Shaping a minibinder against an FMN reductase

We start with an 83-residue minibinder that presses a loop and the surrounding helices against a loop-rich face of its target, an FMN reductase from Hyphomicrobiales. Every structure and outcome here is a model's prediction, not a laboratory measurement.

The target: MTDRPKLGVIVSSAREGRFADRVLAWTLKGLAADGRFDPEIIDPREYRVTLWHGDMQADDMSRLKATLDACAAFIVIAAEYNHSYPAAVKSLIDAGKTEWEAKPVAFVSYGGVSGGLRSVEALRLVFAELHAVTLRDTVSMAMPFQRMNENGELADGEMADRALALVLNRLEWWTSALSAARAATPYSLSAGGRSARG

The starting binder: GIVDEFVQRLEDAGVDLSESVIEKLQEVESLLSAEDLDIIAAMMSNKPQPPIEDFDKAMDNVKKALEESGLDYEEFRKELFGQ

Predicted complex (target, then binder):
């Protein structure tokens, strides 16, 4: 059993042949070399996430929510589709309710010319609604498609490696701070109110 | 032609191709397919990305077209992706 905080690594794309698998491999190797987190892959394909949640198997929904709840922090591997995020990741995020609250979310993005940054900015609004805290520092990969092989090895990747190191340093800080806050006072009680006076 | 459409699609997405890239594509236009250029453009322009296998095949077809015409594929590839 590891003492490391559980880190949900969310894949944003669901289709076969997705480039996200290469970025995931890269991210997992960086996380393993860093050693501070216990990664948990959160893949919309594994949970058979659908656009209409009523079509999801009850077991898949329950497992997804339990996995999200167990994570102390998240990294979203963010592809950019049409100036925004893919539909699959939005449906996955919408399956959770309180499981996101008071937890930090970081991004490893990729795409064509934008490096996936428009998807990241759109996702910040989503996570703000869910009471999560998104990190300012990101990893962003513009045009990685012929620089990254199927094993997640990135040619001329020193800047991305340094960016990930900074992200993981800041993510650890936020994870520690927010985990302590949640342990001291459940987030649901932080609003105060009539029930809090009793 | 198909190269003009490819260039316009990328420009609409904020991708500016160098004159060298455009000229090489125009020189081999008769050897290219619109389907391959559509796949490459989708990958470059932040559209839903085609399967990586389809992209690799499309790039290989462009490579063959350039090499049949005596053009340097590695120089073209680096310029195309800004690398």
């Amino acid at each position: 059993m590891t003492d490391r905080p559980k880190l949900g690594v969310i894949v944003s794309s669901a289709r076969e042949g997705r480039f996200a698998d290469r970025v995931l491999a890269w991210t997992l190797k960086g996380l393993a070399a860093d050693g501070r987190f216990d990664p948990e892959i959160i893949d919309p394909r594994e949970y058979r996430v659908t656009l209409w949640h009523g079509d999801m198997q009850a077991d898949d929904m329950s497992r997804l929510k339990a996995t999200l709840d167990a994570c102390a922090a998240f990294i979203v591997i963010a592809a950019e589709y049409n100036h925004s995020y893919p539909a699959a990741v939005k449906s996955l995020i919408d399956a959770g309710k309180t499981e996101w609250e008071a937890k930090p979310v970081a991004f490893v993005s990729y795409g064509g010319v934008s490096g996936g940054l428009r998807s990241v900015e759109a996702l910040r609004l989503v996570f703000a609604e869910l009471h999560a805290v998104t990190l300012r520092d990101t990893v962003s990969m513009a045009m990685p498609f012929q620089r990254m092989n199927e094993n997640g090895e990135l040619a001329d990747g020193e800047m991305a490696d340094r960016a990930l190191a900074l992200v993981l340093n800041r993510l650890e800080w936020w994870t520690s701070a927010l985990s302590a806050a949640r342990a001291a006072t459940p987030y649901s009680l932080s609003a105060g109110g009539r029930s809090a006076r009793g | 032609g198909i190269v003009d459409e490819f260039v316009q699609r990328l420009e609409d997405a904020g991708v500016d191709l160098s004159e060298s890239v455009i000229e090489k594509l125009q020189e081999v236009e008769s050897l290219l397919s619109a389907e391959d250029l559509d796949i490459i453009a989708a990958m470059m322009s932040n559209k839903p990305q085609p399967p990586i296998e389809d992209f690799d095949k499309a790039m290989d077809n462009v490579k063959k077209a350039l090499e049949e015409s005596g053009l340097d594929y590695e120089e073209f590839r680096k310029e195309l992706f800004g690398q």

The binder's central loop, N46 through Q49, reaches the target's R15, E80 to N82, G112 and S114. On either side, the binder's M44 and I52 form backbone hydrogen bonds with the target's V113 and G17. The binder's M43, F55 and F81 gather around the target's M143, F145 and Q146. We compare each mutant with the current lead, the best design so far.

1. For Q49E, the prediction is a large gain of affinity. This loop glutamine touches the target's F145 and hydrogen-bonds through its backbone to R15. Glutamate keeps the bond, trades F145 for the target's R18, Y81 and Y110, and adds hydrogen bonds to Y110 and the backbone of F19. The site probably suits a carboxylate, which is a strong hydrogen-bond acceptor. This mutant becomes the lead.

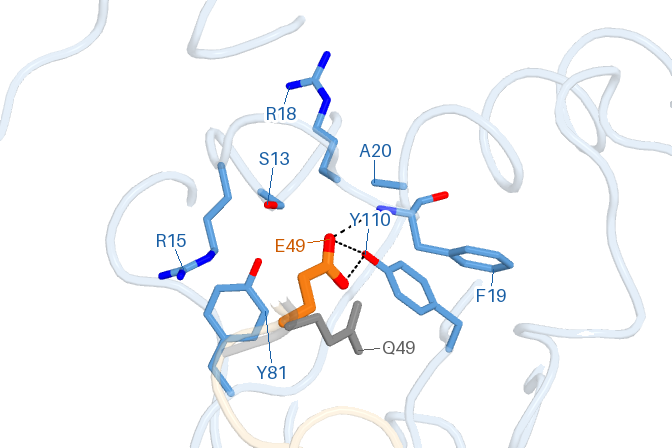
Q49E near the target's R15, R18, F19, Y81 and Y110, with the old side chain gray, the new one orange and target residues blue. Here and below, any dashes link polar atoms that lie close in one sampled model; the text counts only contacts that most of the models share.

2. Next comes F55K+F81Y, and the modelled hold on the target is far looser. In the lead, these helical phenylalanines cover the target's F145 and Q146, and M143 and Q146, respectively. The mutant cannot be placed reliably, so we have no new contacts to read. Added polarity may spoil a greasy patch, but we cannot blame either swap alone.

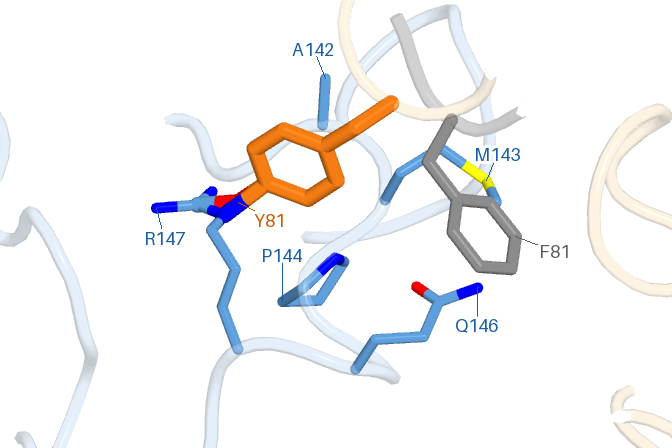
F81Y beside the target's M143, Q146 and R147.

3. We would expect M43Y+P48V to bind more tightly than the current lead. In helix 3, tyrosine keeps methionine's contact with the target's F145 and gains a backbone hydrogen bond with G112. In the loop, proline touches the target's Y81 and N82, while valine touches Y81 and R15. The binder's E49 loses some packing, yet the pair comes out ahead. We carry both swaps forward without knowing how they share the credit.

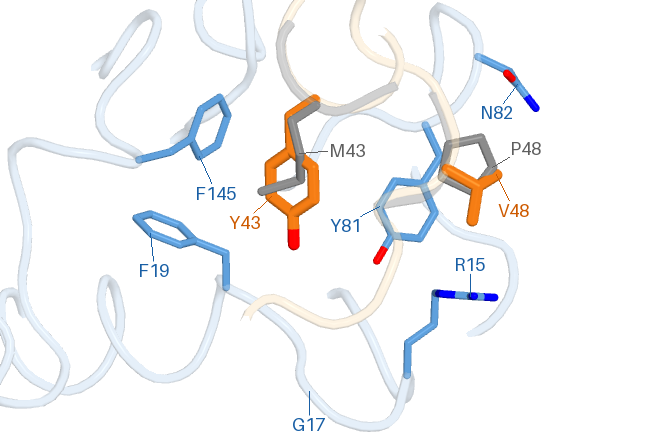
M43Y+P48V among the target's R15, Y81, N82 and F145.

4. With M44N+M59Y in place, predicted binding is far weaker. The lead's M44, in helix 3, rests on the target's M143 beside its backbone bond to V113, while M59, in helix 4, meets Q146. The model finds no dependable arrangement for the mutant. A short polar residue at 44 or a bulky ring at 59 could be responsible, and we keep both methionines.

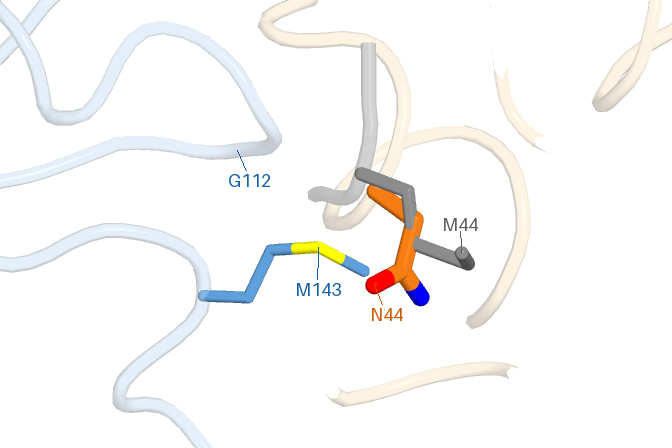
M44N beside the target's G112 and M143.

5. N46D is expected to raise affinity. This loop asparagine already hydrogen-bonds to the target's N82, G112 and S114. Aspartate keeps those partners, adds bonds to the backbone of V113 and S114, and forms a salt bridge with R118. Backbone NH groups next to an arginine make a natural home for a negative charge, apparently enough to outweigh repulsion from the target's nearby E80. D46 joins the lead.

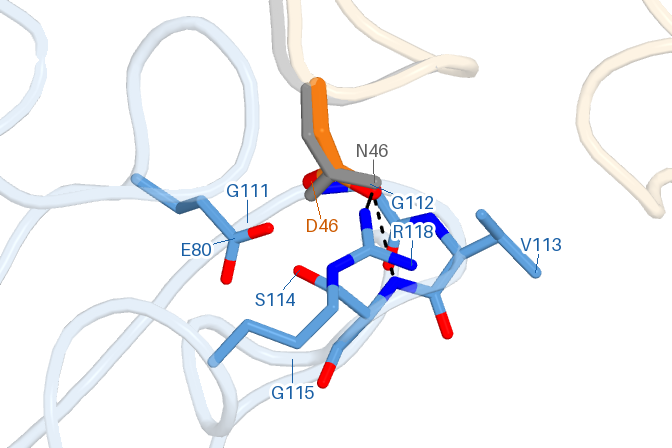
N46D with the target's E80, G111 to G115, and R118.

6. The computed effect of F55L on affinity is detrimental. Phenylalanine in helix 4 spans the target's F145 and Q146, whereas leucine reaches only F145. Elsewhere, the binder's Y43 gains contacts, but its D56 loses a salt bridge to the target's R22, and its Y73 loses a hydrogen bond to Q146. Being hydrophobic seems insufficient here, and the ring's breadth probably matters. F55 stays.

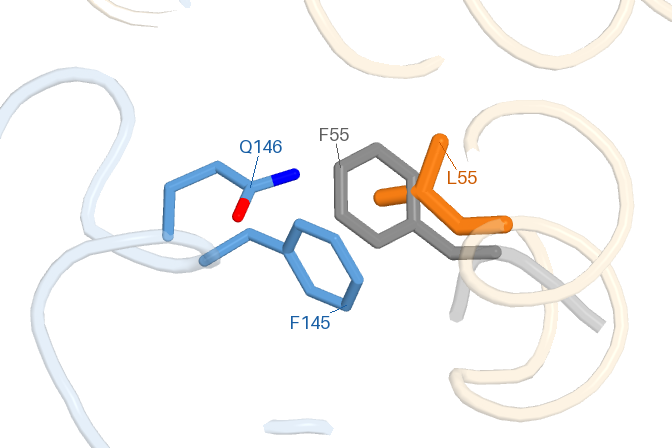
F55L against the target's F145 and Q146.

7. For E49M, the model predicts a loss of affinity. Methionine keeps the backbone bond to the target's R15 and nestles among Y81, Y110 and F145. It cannot, however, make glutamate's hydrogen bonds to the two tyrosines and the F19 backbone. Aromatic as this pocket is, it seems to reward polar bonding more than filling, so we keep E49.

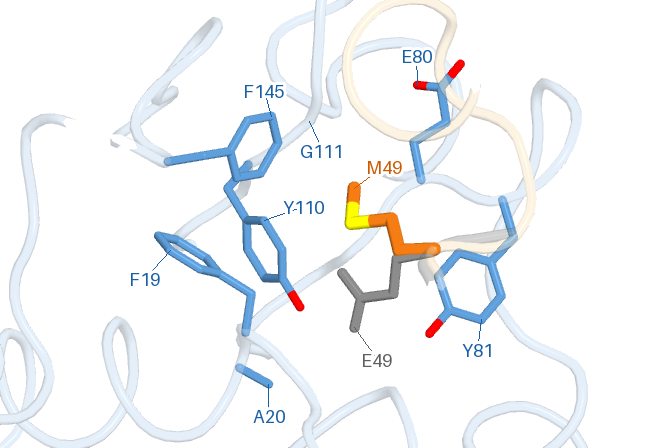
E49M amid the target's F19, Y81, Y110 and F145.

8. Now take I52N: the predicted grip is much looser. Isoleucine in helix 4 lies against the target's G17, F19 and R22. Asparagine adds hydrogen bonds to the G17 and R18 backbone but lets go of R22, and the binder's V48 and E49 each lose a contact. The new bonds probably cannot repay the loss of a branched nonpolar surface, and I52 remains.

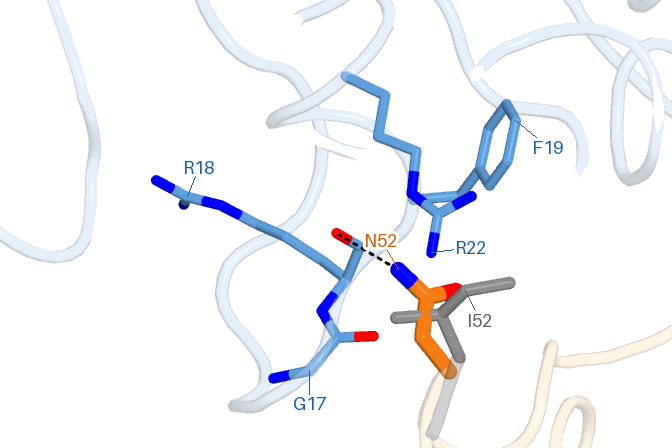
I52N next to the target's G17, R18, F19 and R22.

9. We would expect the M59E mutant to bind more weakly than the current lead. Both side chains touch the target's Q146, and glutamate even adds a hydrogen bond to it, so the contacts do not explain the loss. Perhaps stripping water from a charge costs more than that bond returns. We keep M59.

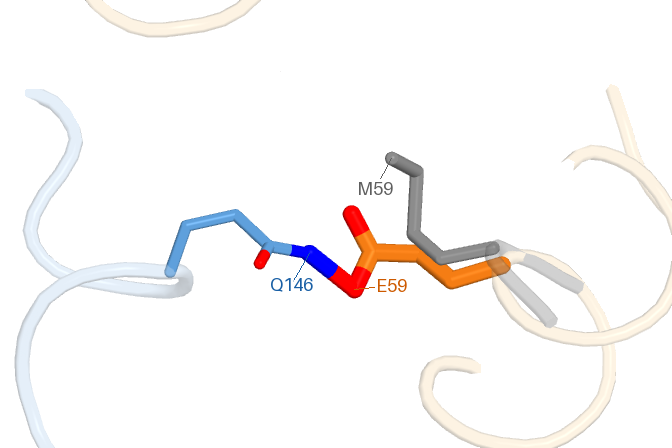
M59E beside the target's Q146.

10. With Y43F in place, modelled binding is about the same. Either ring leans on the target's F145, and the only contact lost is between the binder's I52 and the target's G17. The hydroxyl appears dispensable, but with nothing gained, the lead keeps its tyrosine.

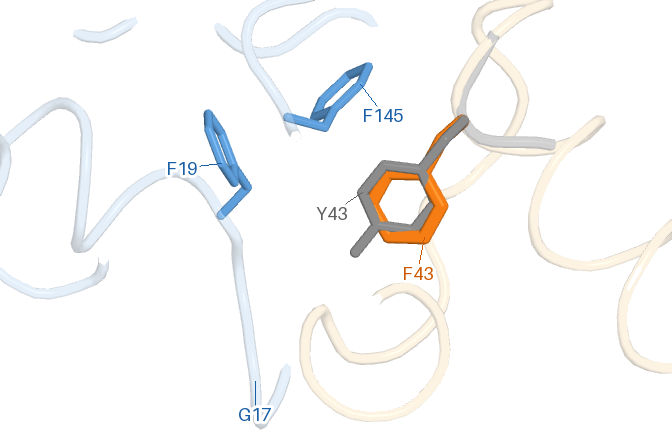
Y43F with the target's G17, F19 and F145.

11. F81R is expected to lower affinity. Phenylalanine in helix 5 covers the target's M143 and Q146. Arginine leaves both and lands against the target's R147, putting two positive charges together, while the binder's V15, I52 and Q83 each lose a contact. Repulsion and lost nonpolar packing probably both count, and F81 stays.

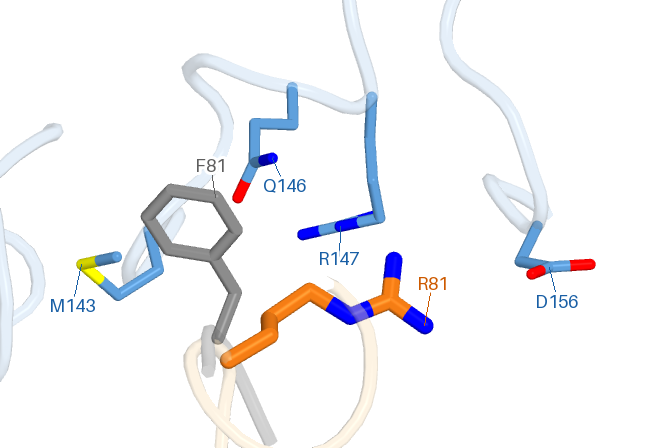
F81R near the target's M143, Q146, R147 and D156.

12. The predicted effect of Y43E is unfavorable. Glutamate still touches the target's F145, as tyrosine does, and nearby contacts merely shuffle: the binder's E49 and I52 each gain one, and V48 loses one. A carboxylate is probably a poorer partner for a phenyl ring than another ring is. The lead is unchanged.

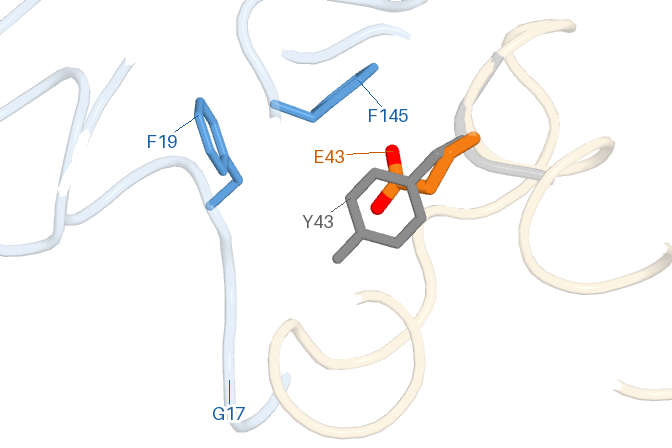
Y43E with the target's G17, F19 and F145.

13. For Y43K, the prediction is a drop in affinity. Lysine also reaches the target's F145, and the binder's E49 picks up the target's R18, so contacts alone give no reason. Since either charge does worse while phenylalanine holds level, we infer that this position prefers an uncharged ring. Y43 remains.

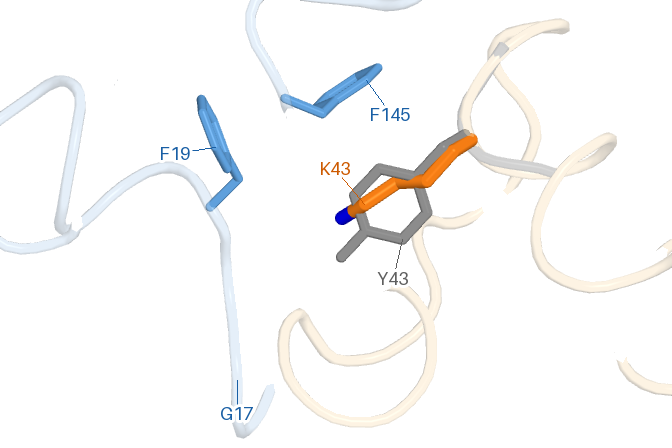
Y43K with the target's G17, F19 and F145.

14. With D46N+E49Q, which restores both original amides, the computed hold is looser. N46 lacks the salt bridge to the target's R118 and the hydrogen bonds to V113 and S114. Q49 still touches the target's Y81 but loses all of glutamate's hydrogen bonds. The pair does not separate the two effects, though it agrees with the earlier single swaps. We keep both acids.

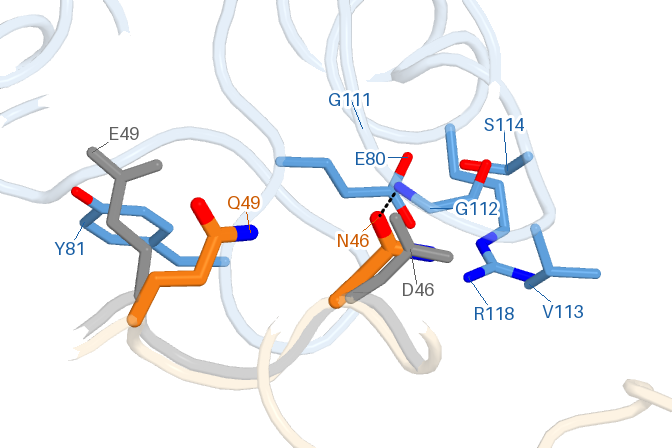
D46N+E49Q with the target's E80, Y81, G111 to S114, and R118.

15. We would expect V48L+E53V to bind less tightly than the current lead. Leucine meets the target's R15 and Y81, just as valine does, and position 53 in helix 4 gives up only a glancing contact with G17. The binder's E49 gains the target's R18 but loses its hydrogen bond to Y81, and I52 slips off R22. These shifts may explain the result, but we cannot assign them to one swap, and we take neither.

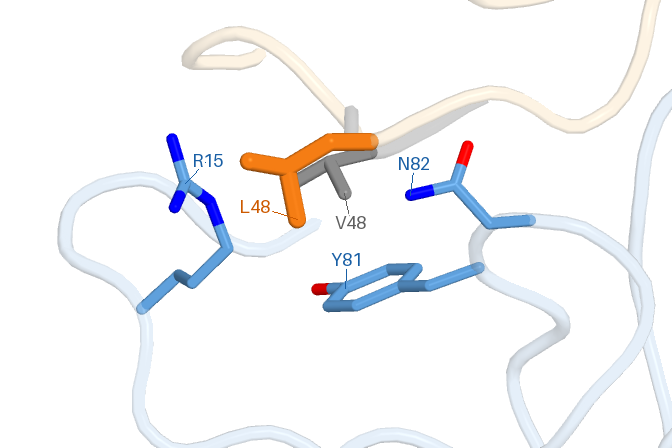
V48L beside the target's R15, Y81 and N82.

16. With K47I in place, predicted binding is weaker. Both lysine and isoleucine only graze the target's E80, Y81 and N82, although the binder's I52 loses the target's R22. Direct contacts explain little. A beta-branched residue might strain this loop, and we keep K47.

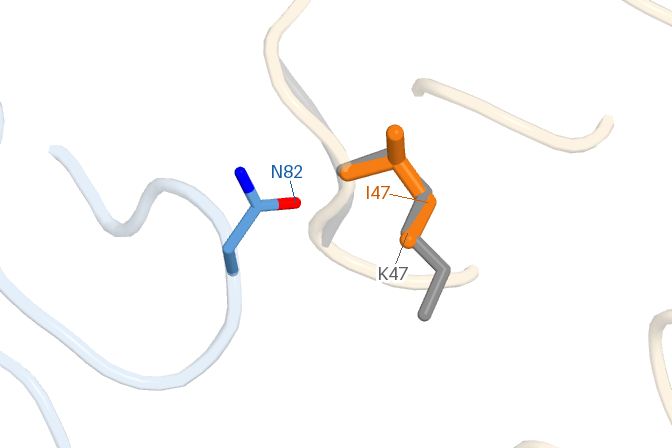
K47I beside the target's N82.

17. M44T+P50Q is expected to reduce affinity. Threonine preserves methionine's backbone bond with the target's V113 and its contact with M143. At loop position 50, both residues just brush the target's G17. Again the binder's I52 loses the target's R22. A smaller side chain at 44 or a floppier loop could be the cause, but the contacts do not settle it, and the lead stands.

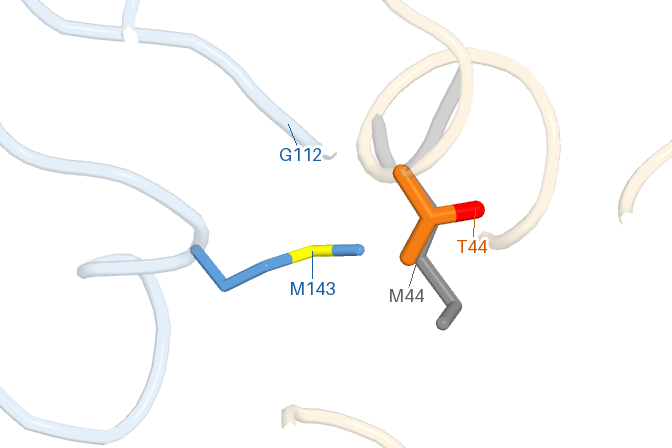
M44T beside the target's G112 and M143.

The best design overall is the mutant from step 5, carrying M43Y+N46D+P48V+Q49E. Its interface is modelled with confidence, and it is predicted to bind far more tightly than the start.

The final binder: GIVDEFVQRLEDAGVDLSESVIEKLQEVESLLSAEDLDIIAAYMSDKVEPPIEDFDKAMDNVKKALEESGLDYEEFRKELFGQ

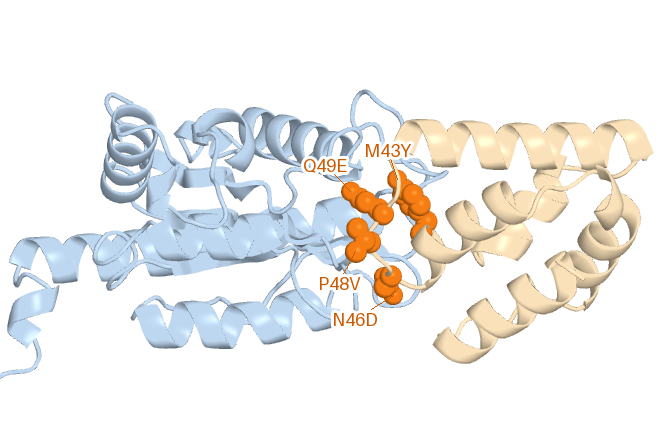
The final complex, with the target pale blue, the binder pale orange and the side chains that differ from the start as orange spheres.

So what does this target want? The predictions favor two carboxylates in the binder's central loop. Aspartate at 46 engages the target's G112 to S114 and R118, and glutamate at 49 bonds to its Y81, Y110 and F19 backbone.

Around those anchors, they favor largely nonpolar side chains: tyrosine or phenylalanine at 43 against the target's F145, isoleucine at 52 against F19 and R22, phenylalanine at 55 and 81 across the M143 to Q146 patch, and methionine at 59. Lysine does better than isoleucine at 47. The binder's M44, V48 and P50 are reasonable to keep, though they are tested only in paired swaps.

The predictions argue against neutralizing either acid, shrinking the ring at 55, or putting a charge at 43, a glutamate at 59 or an arginine at 81. They also warn against trading nonpolar packing for extra hydrogen bonds, which at 52 brings a large predicted loss.